# Reshaping a nanobody against a BAH domain-containing protein

Our starting design is a 122-residue nanobody modelled against a BAH domain-containing protein from Asteroideae, possibly just one domain of it. Every binding verdict here comes from a prediction of the interface, so structures and outcomes alike are computed, not measured.

Target: MPNELHHARSIPDDVPHLVKVAKPIGDVVKISREGTHQKNHYNAFDFDGSTYELGDTVLLAPYSQGKMVKPYVAMIKDITETDNKGIVLNTQWFYRPEDATPRNGKNMEPIGARELFYSFHMDEVPAETIIHKCIVHFVSAQNHIPARKEYPGFIVRKVYDPHSKRLFKLTNNGFLHYMQQEIDLLVRKTMCSLGIIPNNKSRDDAVDQEDQSSRSRNE

Starting design: QVQLQESGGGLVQAGGSLRLSCAVSGSISGIIIMDWYRQAPGKQRELVASLLSSGFTNYADSVKGRFTITRDNAKNTVYLQMNSLKPEDTAVYYCHALNAYDPYLGLVDQYWGQGTQVTVSS

Predicted starting complex, target first:
């Protein structure tokens, strides 16, 4: 389902009268080539009144045949423009549990409606497919899931490999070193945004909301 | 609490055109996507065209270049202009809406119209 997205999707630069167009912010930070085409890389772009950066999590316009349709969720990993033909995102996909068919899923406790699985599946999409930013918390098994009212957003505790159809915890010896480092940074970012280790503390939930937002604005 | 009502279906010869309408009523301010789907007998329902609130449109490969989705905000109506119709376009066409009630969690409600029959004769 998510890994079939690009087969059902049209390229938006063919559409006349596109009301909202994504525009890069800042200087080109890297140049690469695909064949004869120059690909410019950026750290950020503006779209539909919002600024998007590398590492942001977003809701994407869904494509699905005849089934209940929910937006896709992805993380922006690269922001590019080839030959000035519009912003294309390289995105890293999350899976909703209902969209995964894990061979070992019965051994893994589900979390409920907030749950997403992280994956290393990458796909390119036009920036204009973004619907909205969203929040994704990477919460290791050692930490409590934050209350939705205080800390809205999705919860990730597992990684899904769509090739092998297996679920893994956020720490796994089989991940390549750089993959595990990336996950560890995402978990640490979540722990910082939540403030503290939840089990040691009976806490009225005043005062902590600003830290989550200020970390995301460090530009 | 979003209601969708399709109209404009009917019988048309191959090569002809039809315009489907979807009147949208109720709590429409949260709608983030308006779609057209179709379902032919014995087949799964398939996405035909999408229109995001941003104005971005997307089309199934089988209809690209022939079909156009548009919206008239004054009438709260979404249209599907279908040109160069083929017998394989014969289906019940459904209007569909996604309404975000919690955009930070990606929680949405889905609404479907009751469908309108399009029949393309050869």
């Amino acid at each position: 389902m998510p890994n079939e997205l690009h087969h059902a999707r049209s390229i938006p630069d063919d559409v006349p009268h596109l009301v909202k167009v994504a525009k890069p912010i800042g200087d080109v930070v890297k140049i690469s080539r695909e064949g004869t085409h120059q690909k410019n890389h950026y750290n950020a772009f503006d779209f539909d009144g919002s600024t998007y950066e590398l590492g942001d999590t977003v809701l994407l316009a869904p494509y699905s045949q005849g089934k209940m349709v929910k937006p896709y969720v992805a993380m922006i990993k690269d922001i590019t423009e080839t030959d000035n033909k519009g912003i294309v995102l390289n995105t890293q996909w999350f899976y909703r549990p209902e969209d995964a068919t894990p061979r070992n899923g019965k051994n893994m406790e589900p979390i409920g409606a907030r749950e997403l699985f992280y994956s290393f599946h990458m796909d390119e999409v036009p920036a204009e497919t973004i619907i909205h930013k969203c929040i994704v918390h990477f919460v290791s098994a050692q930490n409590h899931i934050p209350a939705r009212k205080e800390y809205p957003g999705f919860i990730v505790r597992k990684v899904y490999d769509p090739h092998s159809k297996r679920l893994f915890k956020l720490t796994n010896n089989g991940f390549l070193h750089y993959m595990q480092q990336e996950i560890d940074l995402l978990v640490r970012k979540t722990m910082c945004s939540l403030g503290i280790i939840p089990n040691n503390k009976s806490r009225d939930d005043a005062v902590d909301q600003e830290d989550q937002s200020s970390r995301s604005r460090n530009e | 609490q979003v209601q969708l009502q399709e109209s404009g279906g009917g019988l048309v010869q191959a090569g002809g055109s039809l315009r489907l309408s979807c009147a949208v009523s109720g709590s429409i301010s949260g709608i983030i996507i308006m779609d057209w789907y179709r379902q032919a007998p014995g087949k799964q329902r398939e996405l035909v065209a999408s229109l995001l609130s941003s104005g971005f449109t997307n089309y199934a490969d089988s209809v690209k270049g022939r079909f156009t989705i548009t919206r008239d905000n004054a009438k709260n109506t979404v249209y599907l202009q279908m040109n160069s119709l083929k017998p394989e376009d014969t289906a019940v066409y459904y209007c569909h809406a996604l309404n975000a009630y919690d955009p930070y969690l990606g929680l949405v409600d889905q609404y479907w119209g009751q469908g309108t029959q399009v029949t393309v004769s050869s």

Numbering is sequential along each chain, not by an antibody scheme.

All three binding loops take part. In CDR1, I32 and I33 rest against target I131, with I33 also reaching A61 and P62. In CDR2, L52 and F56 together cover target A61, E128 and T129, while framework residue L47 meets target Y63. CDR3 stretches from target P62, V69 and P71 to H132, I135, R148 and G153.

Each candidate is made from the working design, the best so far, and compared with it.

## Candidate 1

With D to R at position 102 in place, predicted binding is weaker than for the starting design. In CDR3, D102 forms a salt bridge with target R148. The candidate cannot be placed reliably, but reversing the charge probably turns that attraction into repulsion. D102 stays.

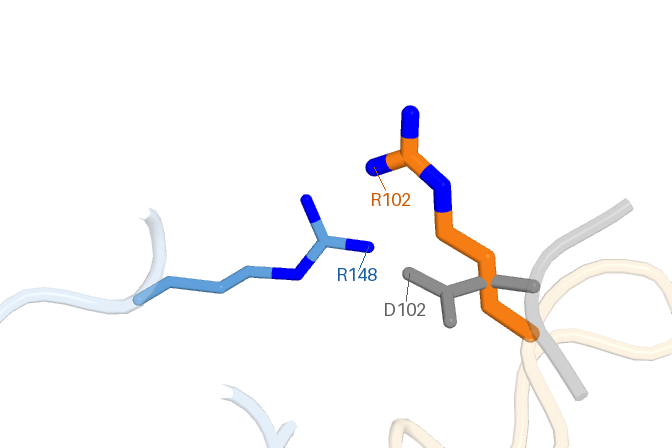
D (gray) to R (orange) at position 102, overlaid on the earlier pose, with target R148 in blue. Throughout, dashed lines are the polar contacts of just the one model drawn; a bond that most other predictions lack is treated as absent in the text.

## Candidate 2

As far as predicted binding goes, S to N at position 54 is detrimental. This CDR2 serine only grazes target V19, K20, F47, D48 and E128. The larger amide may fit poorly, although the candidate's structure is too uncertain to tell. S54 stays.

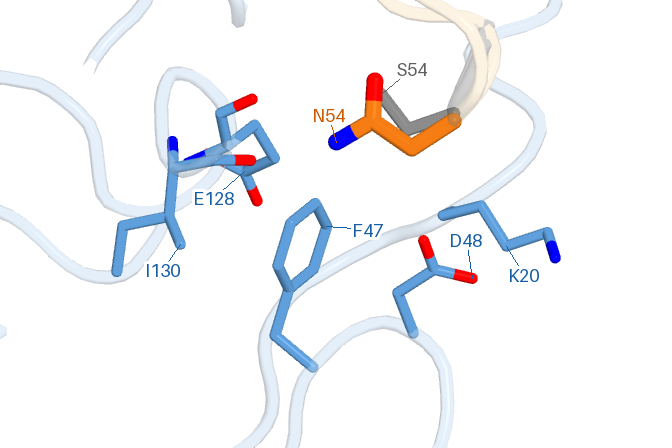
S to N at position 54, overlaid on the earlier pose, with target K20, F47, D48 and E128.

## Candidate 3

With I to F at position 33, the target is predicted to be engaged less well. In CDR1, I33 nestles against target A61, P62 and I131. No dependable arrangement emerges for phenylalanine, whose rigid ring may be too bulky for this hydrophobic patch. The substitution is dropped.

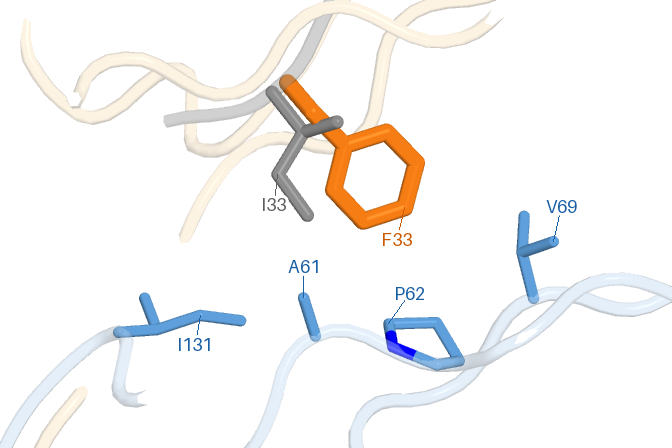
I to F at position 33, with target A61, P62, V69 and I131.

## Candidate 4

The candidate with N to R at position 58 is predicted to bind far more tightly than the working design. In CDR2, N58 only brushes target Y63. R58 hydrogen-bonds to the backbone of target A61 and P62 and lies against A61.

Arginine is long and ends in hydrogen-bond donors that suit backbone carbonyls, so it plausibly spans a gap that asparagine cannot. This becomes the working design.

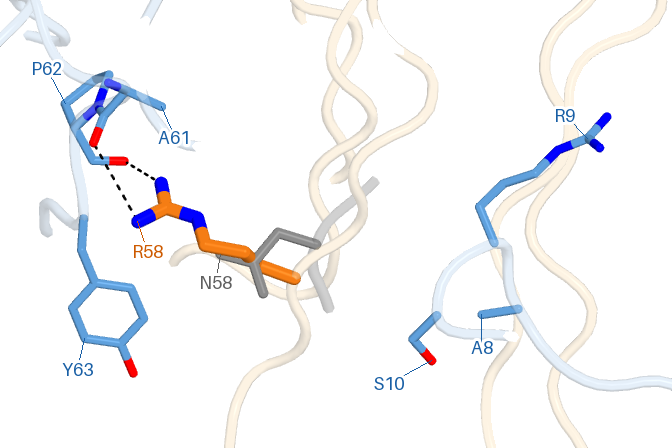
N to R at position 58, with target residues including A61, P62 and Y63.

## Candidate 5

Introducing Q to R at position 110 sharply lowers predicted affinity. In CDR3, Q110 hydrogen-bonds to the backbone of target K67 and leans on V69. The new contacts are unresolved, but a target loop carrying K67 and K70 may repel another positive charge. Q110 stays.

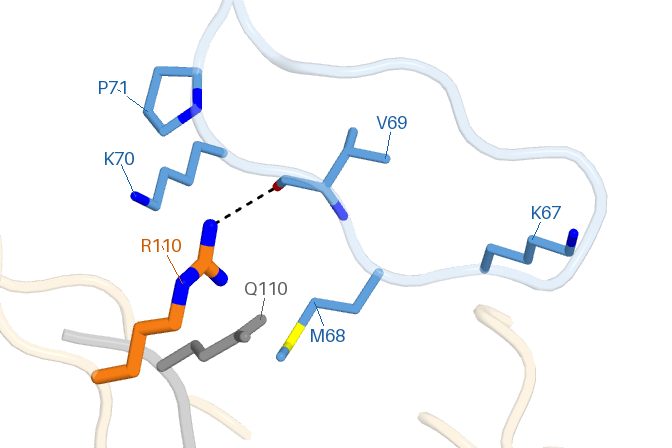
Q to R at position 110, with target K67 through P71.

## Candidate 6

With G to P at position 106, the binder's predicted hold loosens. This CDR3 glycine skims target L59, R96 and F154. Proline gains packing against F154, but the binder's neighboring L105 loses its packing against target R114. Proline's constrained backbone may distort the loop, costing more than the new contact returns. G106 stays.

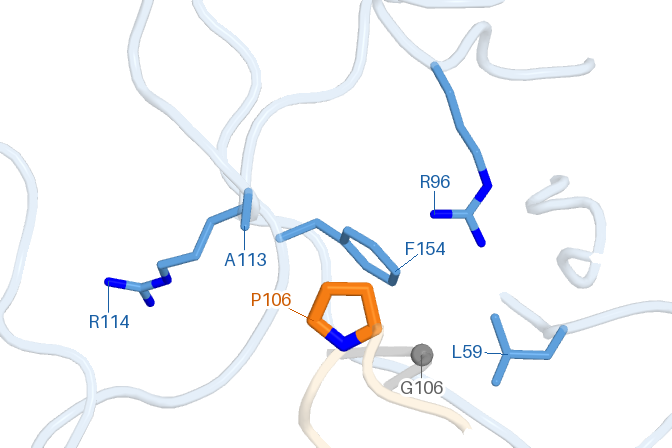
G to P at position 106, with target L59, R96, A113, R114 and F154.

## Candidate 7

With R to E at position 58 in place, predicted binding is much weaker. The binder has no trustworthy placement, but the chemistry suggests a reason: glutamate's carboxylate cannot donate the hydrogen bonds that R58 makes to the backbone of target A61 and P62. R58 stays.

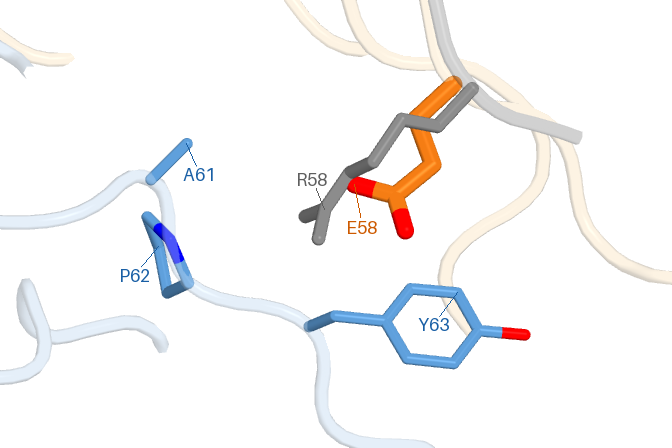
R to E at position 58, with target A61, P62 and Y63.

## Candidate 8

Together, I to L at position 33, L to Y at position 52 and Y to T at position 104 are highly detrimental to predicted binding. Beforehand, I33 contacts target A61 and I131, L52 contacts target A61 and T129, and Y104 contacts target I135 and P152.

All three loops change at once and the resulting geometry is uncertain, so no single substitution can be blamed. None is kept.

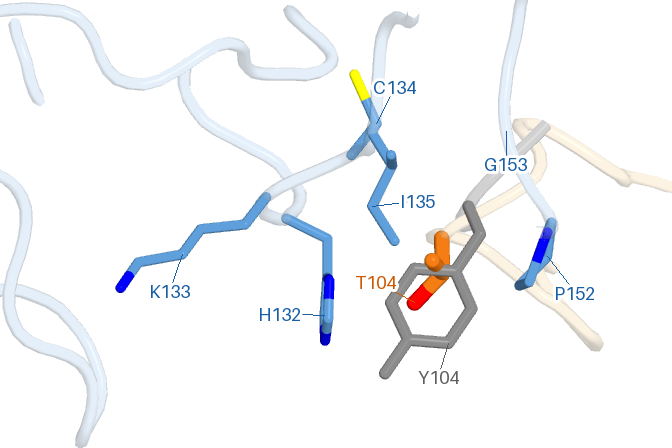
Y to T at position 104, with target H132 through I135, P152 and G153.

## Candidate 9

With P to R at position 103, the target is expected to be engaged less well. Both residues sit against target H132 from CDR3, so the contacts do not explain the loss. Arginine's size or charge may be unwelcome near target K133. P103 stays.

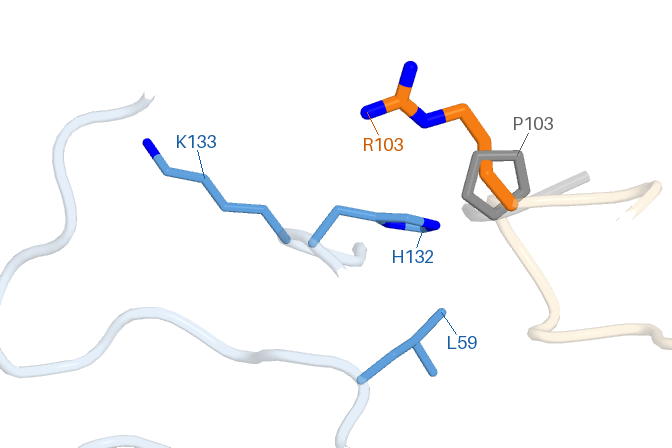
P to R at position 103, with target L59, H132 and K133.

## Candidate 10

The candidate with G to R at position 55 is predicted to bind far less tightly. In CDR2, G55 makes only glancing contact with target V19. Where arginine would sit is unclear; it may lack room, or the loop may need glycine's backbone freedom. G55 stays.

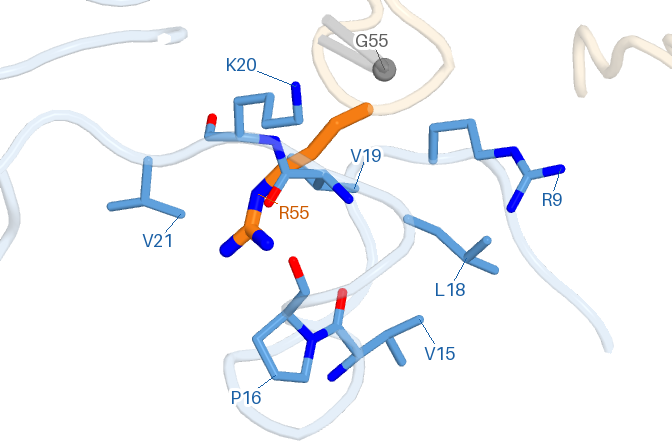
G to R at position 55, overlaid on the earlier pose, with target residues including R9, V19 and K20.

## Candidate 11

Introducing P to N at position 103 keeps predicted affinity about the same. Asparagine preserves the packing against target H132 and adds contact with target L59, without a clear benefit. Proline's ring therefore seems dispensable here. The working design is unchanged.

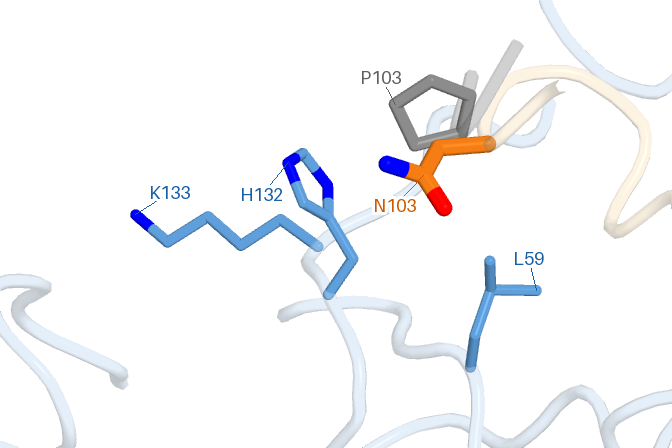
P to N at position 103, with target L59, H132 and K133.

## Candidate 12

With L to Y at position 98, the binder's modelled hold loosens greatly. In the working design's CDR3, L98 hardly reaches target V69. Tyrosine presses against target P62 and V69 and hydrogen-bonds to the V69 backbone.

However, the binder shifts, and its Q110 loses packing against V69. Accommodating the larger ring may compromise the wider fit. L98 stays.

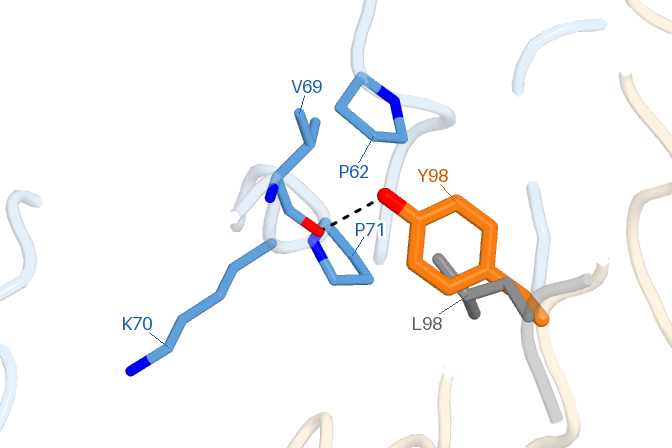
L to Y at position 98, with target P62, V69, K70 and P71.

## Candidate 13

With Y to E at position 104 in place, predicted binding is stronger. The CDR3 tyrosine lies against target I135 and P152. Glutamate gives up I135, keeps P152 and forms a salt bridge with target R148. It also packs against target G153 and hydrogen-bonds to its backbone.

These polar interactions appear to be worth more than the lost aromatic packing. E104 joins R58 in the working design.

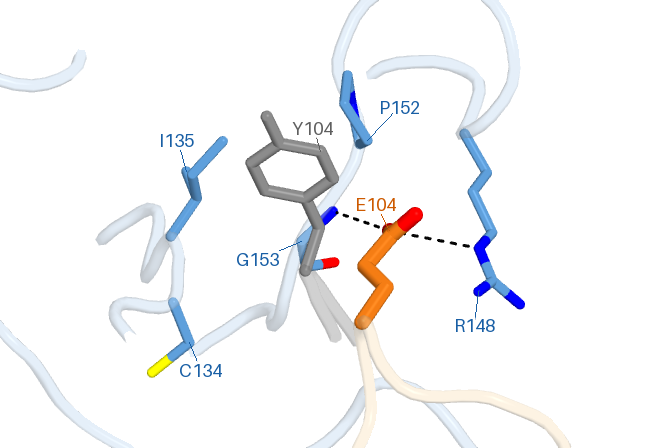
Y to E at position 104, with target C134, I135, R148, P152 and G153.

## Candidate 14

Together, I to V at position 33, P to S at position 103 and Q to E at position 110 are beneficial to predicted binding. The shorter V33 retains only light contact with target A61 and P62. S103 keeps a backbone hydrogen bond to target H132. E110 loses glutamine's hydrogen bond to the target K67 backbone and just grazes V69.

Those local changes do not explain the gain, but the binder also shifts, and its E104 now packs against target R148. That may help, though no substitution can be credited alone. All three are carried forward.

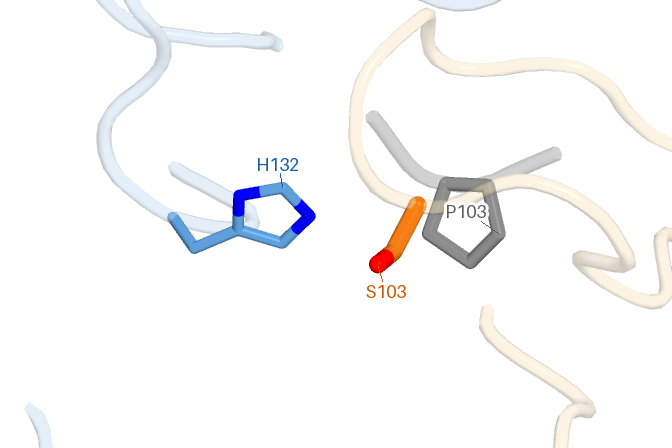
P to S at position 103, with target H132.

## Candidate 15

With F to Y at position 56, the target is predicted to be engaged about as well as before. Either ring at this CDR2 position covers target P126, E128 and T129. The binder shifts and trades target A8 for L5, but the added hydroxyl brings no evident advantage. F56 stays.

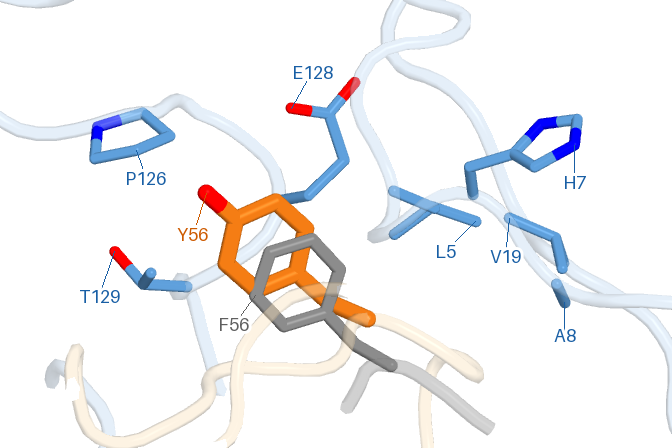
F to Y at position 56, with target residues including L5, A8, P126, E128 and T129.

## Candidate 16

The candidate combining S to K at position 50, R to F at position 58 and E to D at position 110 is predicted to bind less tightly. In CDR2, K50 keeps serine's contact with target Y63, adds packing against P62 and hydrogen-bonds to its backbone. F58 rests against target Y63 and T129 but loses arginine's hydrogen bonds. D110 brushes target M68 instead of V69.

Elsewhere, binder L105 and L107 gain packing against target G153 and A113, respectively, while binder F56 and E104 lose theirs against target T129 and R148. Losing R58 is a plausible cause, but its effect is not isolated. None of these substitutions is kept.

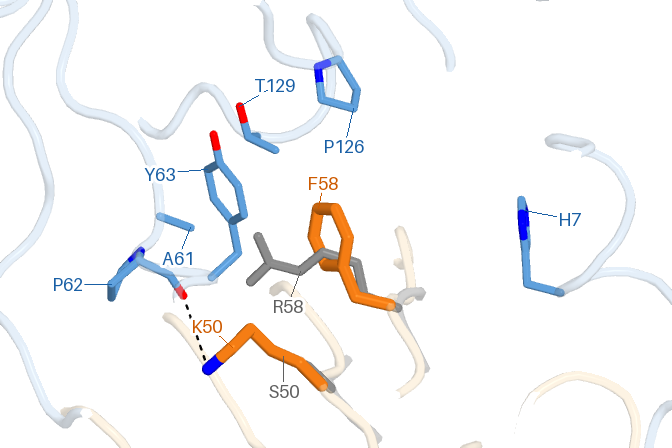
R to F at position 58 and S to K at position 50, with target residues including A61, P62, Y63 and T129.

## What this target wants

Candidate 14 is the overall best, with a confidently modelled interface and far better predicted binding than the start. It carries V33, R58, S103, E104 and E110.

Final design: QVQLQESGGGLVQAGGSLRLSCAVSGSISGIIVMDWYRQAPGKQRELVASLLSSGFTRYADSVKGRFTITRDNAKNTVYLQMNSLKPEDTAVYYCHALNAYDSELGLVDEYWGQGTQVTVSS

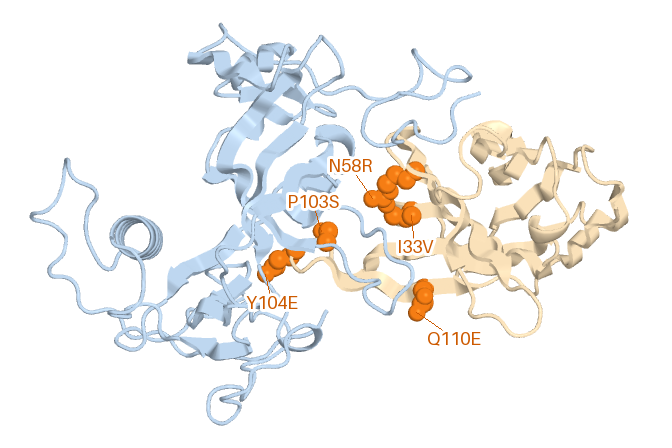
The final complex, with the target pale blue, the binder pale orange and side chains that differ from the start as orange spheres.

The predictions favor two polar anchors: a long hydrogen-bond donor, arginine, at binder position 58 for the backbone of target A61 and P62, and acidic side chains at 102 and 104 for target R148.

Around these, the modelled interface uses hydrophobic packing from binder I32, L47, L52, L105 and V108, plus an aromatic ring at 56, where F and Y fare alike. The predictions favor keeping the binder's S54, G55 and G106 small. Position 103 accepts P or N, and S as part of a combination.

They disfavor arginine at 55, 102, 103 and 110, glutamate at 58, asparagine at 54, proline at 106, and the bulky rings tried at 33 and 98. Extra local contact appears to be a poor trade when it disturbs packing elsewhere.